# A nanobody against Shimwellia H-NS/stpA-binding protein 2

The target was H-NS/stpA-binding protein 2 from Shimwellia, and the binder was a 122-residue nanobody. All structures and effects on binding here are a model's computed estimates, presumably reasonable but never measured.

Target sequence: MLMTVLDYILKFRKINNLESLEKLFDHLNYSLTDSAEIINMYRAADHRRAELVSGGKLFDPGQVPKTIWRFVQ

Starting design: QVQLQESGGGLVQAGGSLRLSCAASGTISGILREGWYRQAPGKERELVAGITSGGYINYADSVKGRFTISRDNAKNTVYLQMNSLKPEDTAVYYCAVLQLRRGSSDRYQMYWGQGTQVTVSS

Backbone model:
């Protein structure tokens, strides 16, 4: 069974700084092979990046304010 | 928006070689990953070889040491060199790219070629 976007958000929420997040992201980026799961992971990493640049504020999926996305590359 | 043109498939005897090409055109900025997948009749599509924008390469275990993925950035073309071919390699081979589309609600888009048949006779 493929992990969902939410599954990856919860996985990334165990990490509380951008440096450690990017290390886990790189590991997953190099190890995943399923195209849909890769996209789910990418979307979750973007979500967690948005939370971390917002001082660690947690957002439900789909609820990241538009103004925050300018700080996520 | 991204068009993929595959070539190089065909019929080959076991032990032979083929080289597949995938030329990308259209709006090709933001490509994060490129790869080759294959699907044999009655089987699921599987990754054969992939390459990330940073140059990391991975292969399916069944093809390691026999297949080589490479990229020519000047031609926007990805290759799959297939050596020591086996009948088990018989499949339709698909080129795929994953694009980041900045400024779009559909940030990630997957594109697939039409596929090229590889048939390996014993």

Residues are numbered sequentially along each chain, with no antibody numbering scheme, and mutations always refer to the binder.

The starting design sat on a largely helical face of the target. In CDR1, Leu32 packed on target Tyr42, while Arg33 hydrogen-bonded to target Asn29 and lay against Ile38. Framework Leu47 met target Thr33, and Tyr56 of CDR2 met target Tyr30. In CDR3, Leu98 and Tyr108 covered target Ile39 and Tyr42, Arg107 formed a salt bridge with target Asp46, and Met110 rested on target Ser35.

## Contacts around target Ser35, Tyr30 and Tyr42

M110F replaced the CDR3 methionine on target Ser35. The variant was predicted to bind more avidly than the starting design and became the running best. Phe110 reached target Ile38 and Ile39 as well, probably because a broad ring suits these hydrophobic side chains. Elsewhere, binder Asn58 gained a hydrogen bond to the target Tyr30 backbone, and binder Trp112 settled on target Ser35.

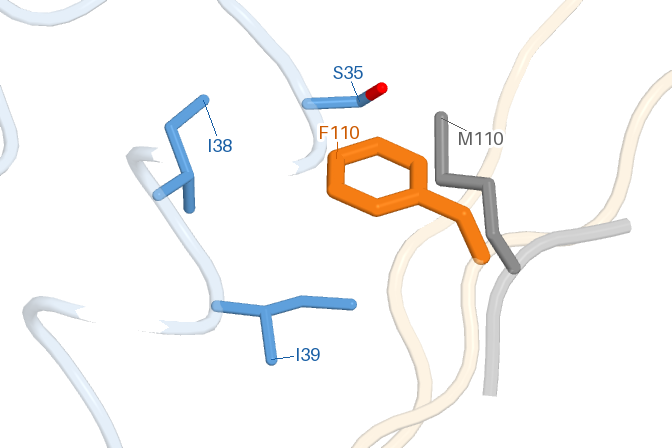
M110F beside target Ser35, Ile38 and Ile39, with the old side chain in gray, the new one in orange and target residues in blue. Throughout, dashed lines are the polar contacts of just the one model drawn; the description keeps to bonds found in a majority of the models.

Y56R changed the tyrosine lying on target Tyr30. It reduced predicted binding and was set aside. Arg56 still met Tyr30, but a flexible, charged chain may be a poorer partner for that ring than another aromatic.

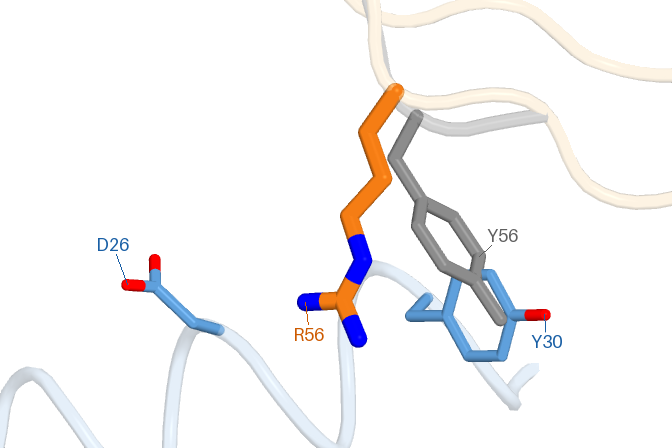
Y56R with target Asp26 and Tyr30.

N58G+L98W altered the asparagine bonded to the target Tyr30 backbone and the leucine on target Ile39 and Tyr42. The modelled association was far weaker than in the running best. Gly58 made no lasting contact. Trp98 spread onto target Ser35 and Ile38, but binder Arg33 and Tyr37 each lost a hydrogen bond, and binder Arg107 approached the like-charged target Arg49. Either the missing asparagine or the bulky ring could have been responsible.

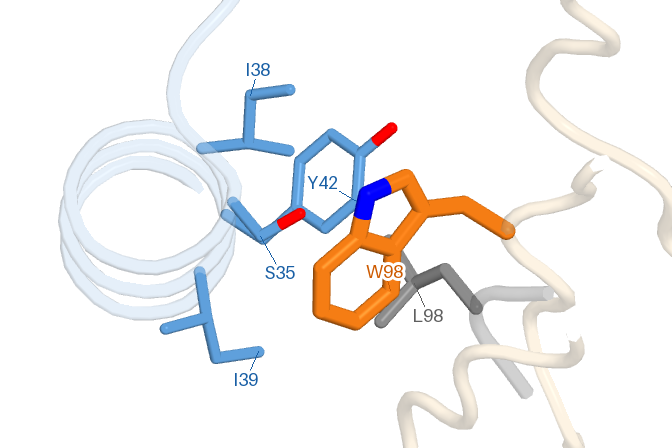
L98W with target Ser35, Ile38, Ile39 and Tyr42.

L32N replaced the CDR1 leucine on target Tyr42. The variant was expected to lose much of its affinity. The model could not place it with confidence, so any explanation is tentative, but a short polar amide may cover a tyrosine ring poorly.

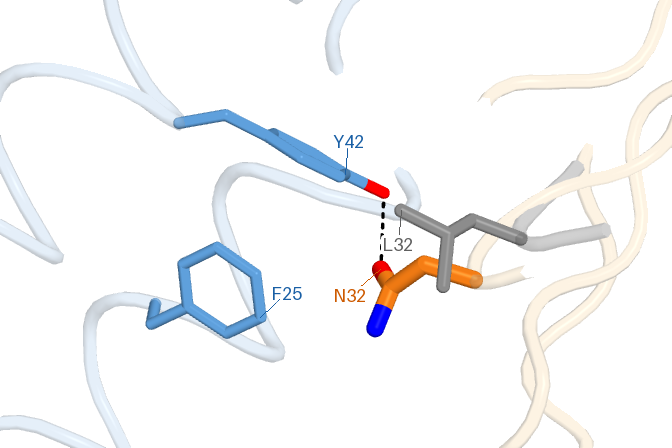
L32N with target Phe25 and Tyr42.

## CDR2 at target Tyr30, and the CDR3 loop

T52M+N58S changed a threonine that grazed target Asn29 and Tyr30, along with the asparagine bonded to the Tyr30 backbone. The variant was predicted to bind more avidly, and both mutations joined M110F in the running best. Met52 packed on Tyr30, while Ser58 only brushed it. The longer hydrophobic chain may have outweighed the lost hydrogen bond, although the two changes were not separated here.

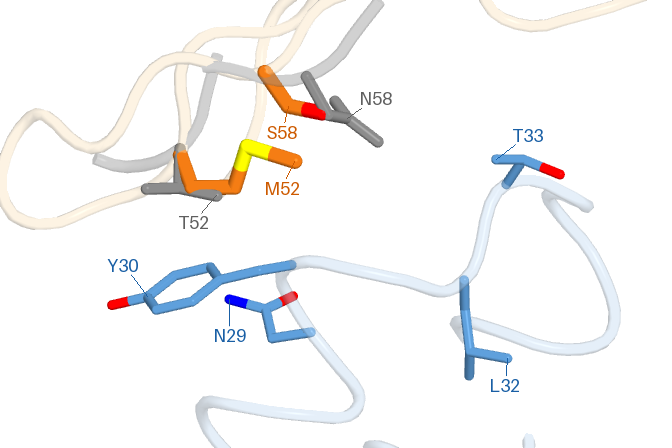
T52M+N58S with target Asn29, Tyr30, Leu32 and Thr33.

Y56R+L100Y combined a change at the tyrosine on target Tyr30 with one at a CDR3 leucine that skimmed target Gln73. The pair sharply reduced computed binding. Arg56 left Tyr30 and only just reached target Asp26, and Tyr100 remained marginal at Gln73. Losing the ring contact plausibly contributed.

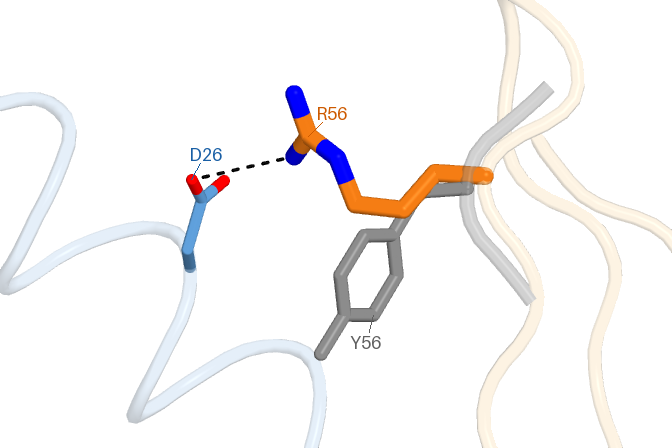
Y56R near target Asp26, with the old binder laid onto the new pose.

L98Y+R102Q changed the leucine on target Ile39 and Tyr42 and an arginine at the edge of target Gln73. The modelled association was much weaker than in the running best. Gln102 packed on Gln73, but Tyr98 traded Ile39 for target Ile38. Binder Tyr108 also left Ile39, and binder Arg33 lost its hydrogen bonds to target Asn29. As with tryptophan, a large ring at 98 may have displaced its neighbours, though neither was tested alone.

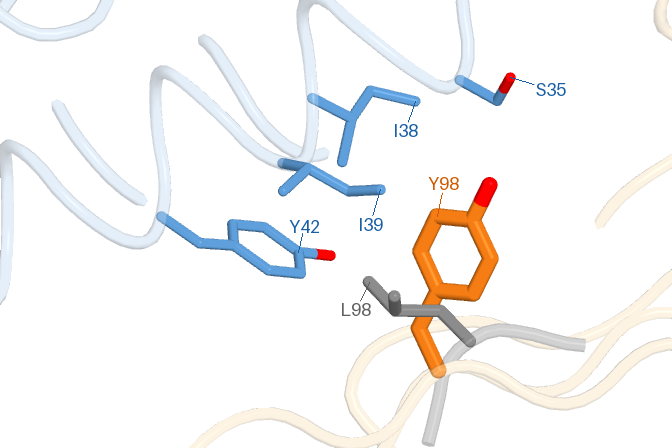
L98Y with target Ser35, Ile38, Ile39 and Tyr42.

Y56R+S58N altered the tyrosine packed on target Tyr30 and the serine that brushed it. The variant was expected to lose affinity. Both new residues packed on Tyr30, and Asn58 regained its hydrogen bond to that backbone, which apparently could not make up for the missing aromatic ring.

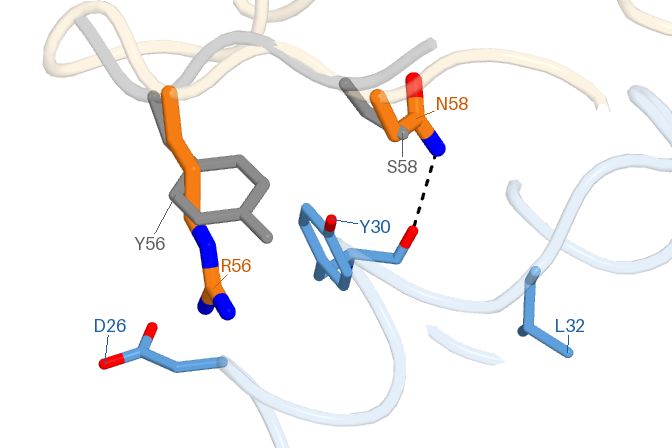
Y56R+S58N with target Asp26, Tyr30 and Leu32.

Y56R alone then replaced the tyrosine on target Tyr30 in the Met52 and Ser58 background. It was predicted to bind less avidly than the running best. Arg56 and Ser58 both lay against Tyr30, and binder Arg102 gained a hydrogen bond to target Gln73. The kind of packing at 56 seemed to matter more than these additions.

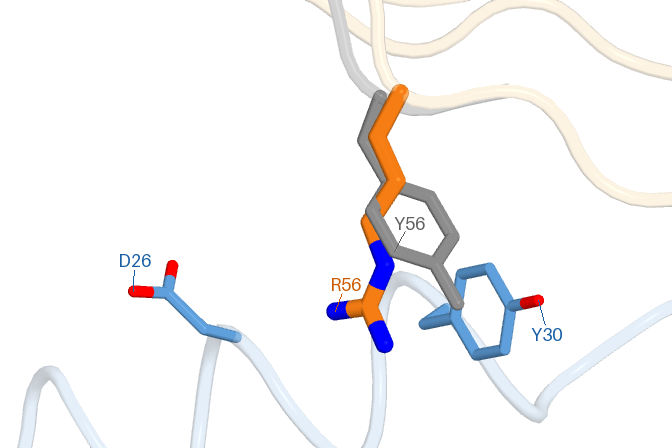
Y56R with target Asp26 and Tyr30.

## From target Asn29 to Asp46

R33K+Y108S changed the arginine that engaged target Asn29 and Ile38, and the tyrosine that lay across target Ile39, Tyr42 and Arg43 and hydrogen-bonded to Asp46. The pair greatly reduced predicted binding. No reliable pose emerged. Lysine offers fewer hydrogen-bonding options than arginine, and serine has little surface for packing, so either could have contributed.

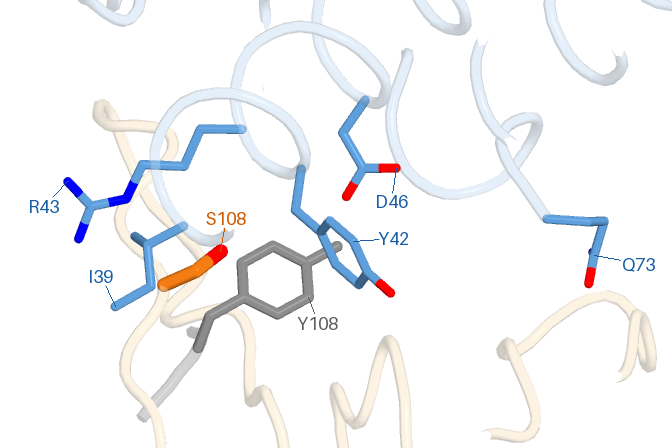
Y108S with target Ile39, Tyr42, Arg43, Asp46 and Gln73.

M52T+Y56R replaced the methionine and tyrosine that both packed on target Tyr30. The modelled association was far weaker than in the running best, even though both new residues touched Tyr30 and Arg56 formed a salt bridge with target Asp26. The loss exceeded that of Y56R alone, suggesting that Met52 was useful.

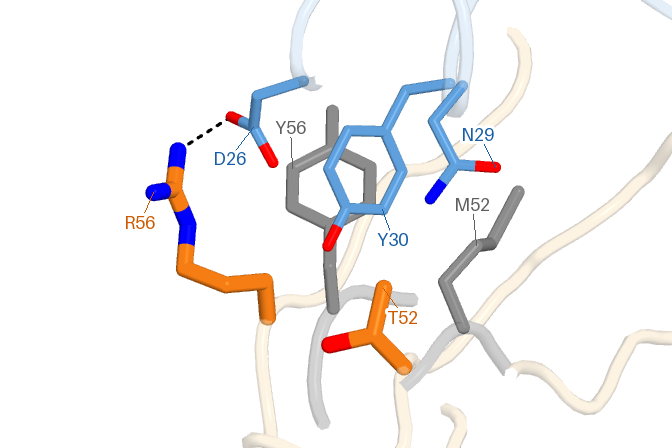
M52T+Y56R with target Asp26, Asn29 and Tyr30.

S105G+Y108W altered a serine that grazed target Arg43 and the tyrosine spanning target Ile39, Tyr42, Arg43 and Asp46. The variant was expected to lose a great deal of affinity. Gly105 had no steady partner, but Trp108 kept the tyrosine's contacts and added a backbone hydrogen bond to Arg43. The contacts did not explain the loss, though glycine may have loosened the loop.

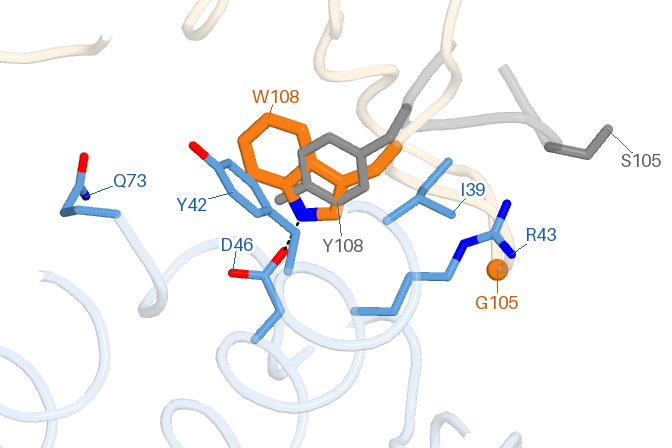
S105G+Y108W with target Ile39, Tyr42, Arg43, Asp46 and Gln73.

Q109S changed a CDR3 glutamine with no stable target contact. The variant was predicted to bind less avidly than the running best. Ser109 only skimmed target Ile39, leaving no clear reason at the interface.

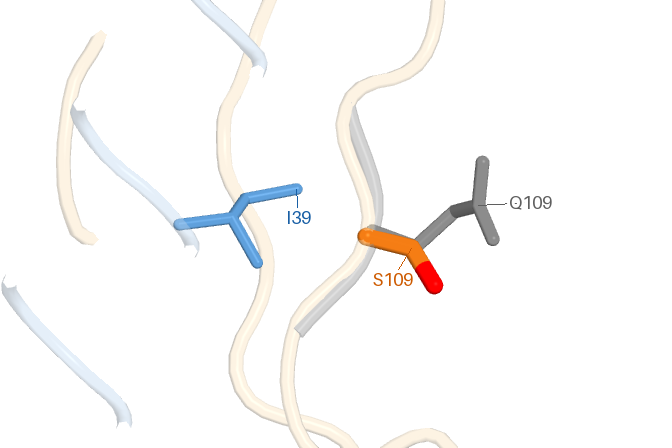
Q109S with target Ile39.

L32R+S58N replaced the leucine on target Tyr42 and the serine beside target Tyr30. The pair boosted predicted binding, and both mutations were carried into the running best. Arg32 stayed on Tyr42, where its long chain and flat charged end could suit the ring. Asn58 packed on Tyr30 and bonded to its backbone. Binder Met52 also reached target Asn29, and binder Asp106 gained packing and a backbone hydrogen bond with target Arg43. Neither mutation could be credited alone.

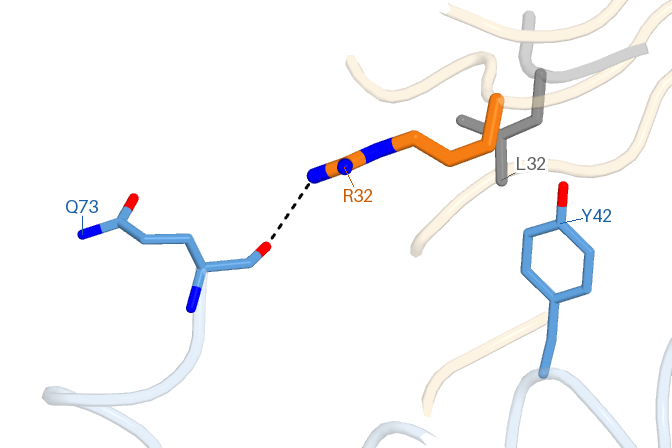
L32R with target Tyr42 and Gln73.

## The helix carrying target Ile39, Tyr42 and Arg43

Y108R replaced the tyrosine that covered target Ile39 and Tyr42 and hydrogen-bonded to Arg43 and Asp46. The modelled association was much weaker than in the running best. Arg108 found no steady partner, binder Leu98 left Ile39, and the salt bridge to Asp46 passed from binder Arg107 to Arg32, which also neared target Arg49. A positive charge probably fitted badly between hydrophobic residues and Arg43.

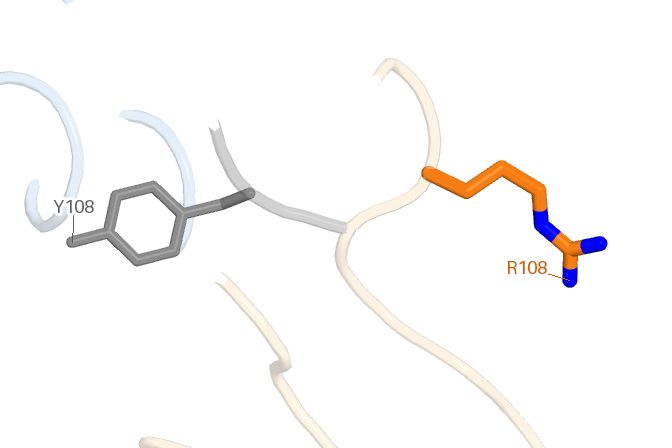
Y108R, with the old binder laid onto the new pose and no target residue close enough to draw.

I28T+F110M changed a CDR1 isoleucine with no regular target contact and the phenylalanine on target Ser35, Ile38 and Ile39. The variant was expected to keep roughly the affinity of the running best, which it did not replace. Thr28 stayed clear of the target. Met110 held Ser35 and Ile39 but not Ile38, and binder Tyr108 slipped off Ile39. Phenylalanine may have mattered less in this background, unless I28T offset its loss.

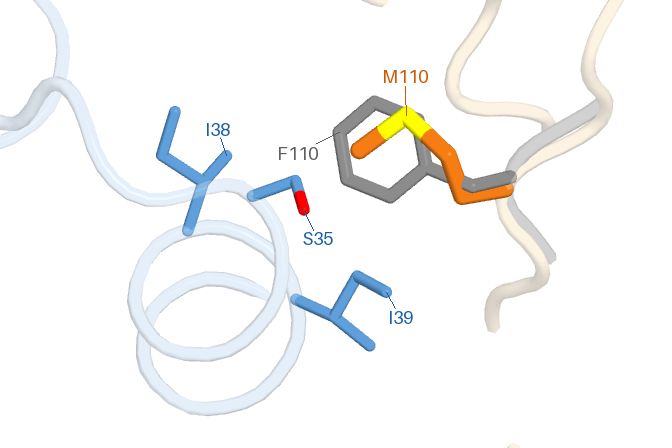
F110M with target Ser35, Ile38 and Ile39.

R32N replaced the arginine on target Tyr42. The variant was predicted to bind far less avidly than the running best. Asn32 still touched Tyr42, so no lost partner accounted for the drop. Together with L32N, this suggested that the position needs the longer nonpolar stretch that leucine and arginine share.

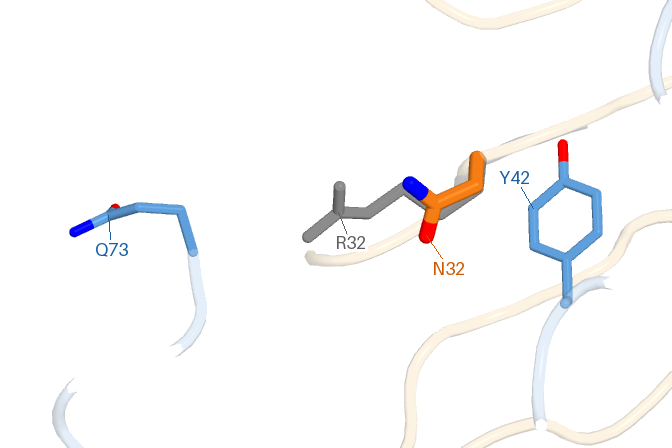
R32N with target Tyr42 and Gln73.

R107K+Y108P changed the arginine that paired with target Asp46 and packed on Trp69, and the tyrosine spanning target Ile39, Tyr42, Arg43 and Asp46. The pair reduced computed binding. Lys107 made no salt bridge and sat near the like-charged Arg43, Pro108 kept only Tyr42 and Arg43, and binder Asp106 lost its hold on Arg43. Losing both links to Asp46 was a likely cause.

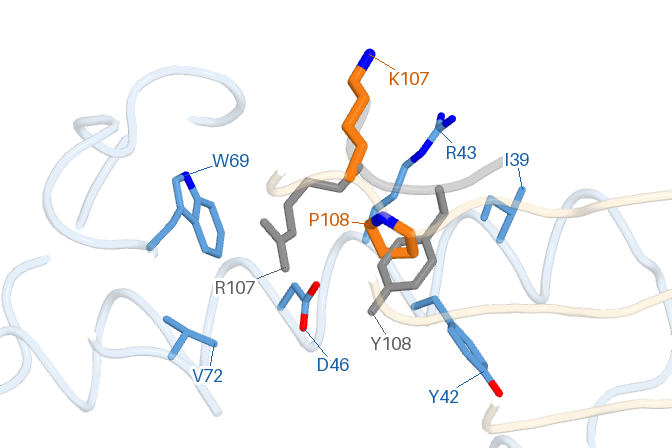
R107K+Y108P with target Ile39, Tyr42, Arg43, Asp46, Trp69 and Val72.

N58F+Y108I altered the asparagine bonded to the target Tyr30 backbone and the tyrosine bonded to target Arg43 and Asp46. The modelled association was far weaker than in the running best. Phe58 moved to target Thr33, Ile108 retained only packing on target Tyr42 and Arg43, and binder Leu98 and Asp106 lost contacts. Both nonpolar replacements gave up hydrogen bonds, which probably contributed.

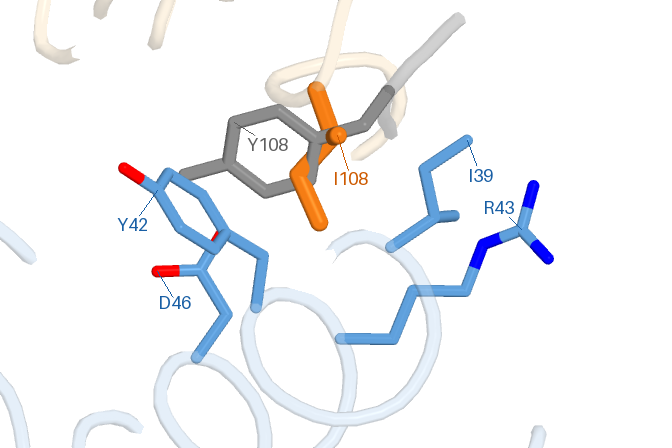
Y108I with target Ile39, Tyr42, Arg43 and Asp46.

## The whole interface

The best design overall came from the L32R+S58N variant. It differed from the start by L32R+T52M+M110F, with position 58 back to asparagine. It was predicted to bind far better than the starting design, through a confidently modelled interface.

Final design: QVQLQESGGGLVQAGGSLRLSCAASGTISGIRREGWYRQAPGKERELVAGIMSGGYINYADSVKGRFTISRDNAKNTVYLQMNSLKPEDTAVYYCAVLQLRRGSSDRYQFYWGQGTQVTVSS

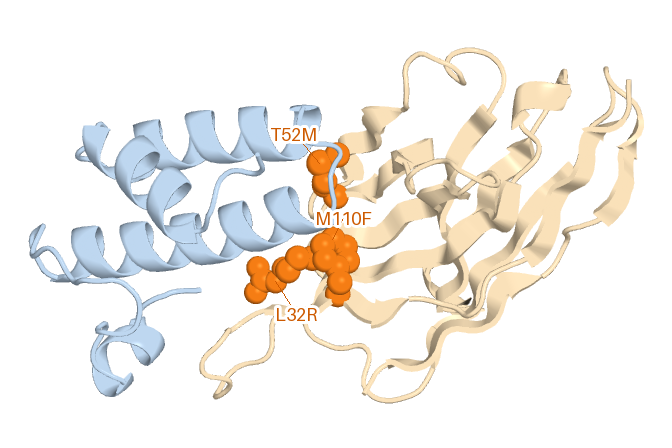
The final complex, with the target in pale blue, the binder in pale orange and side chains that differ from the start as orange spheres.

On the target helix running from Ser35 to Asp46, the predictions favored binder Tyr108, which combined broad packing with a hydrogen bond to Asp46. Every variant that replaced it fared worse, although only arginine was tested alone. Around it they favored a compact leucine at 98, an arginine at 107 for target Asp46, and a hydrophobic residue at 110, where phenylalanine helped at first and methionine later seemed adequate. Target Tyr42 was best served by arginine or leucine at binder position 32.

Around target Asn29 and Tyr30, the predictions favored binder Arg33 and Asn58 for hydrogen bonds and Met52 for packing, with serine workable at 58. They also favored keeping Tyr56, although it was not among the final model's main contacts.

The clearest things to avoid were asparagine at 32 and arginine at 56 or 108. Serine at 109 also lowered predicted binding, and large aromatics at 98 appeared only in much poorer paired variants. An added contact, even a salt bridge, did not by itself improve predicted affinity.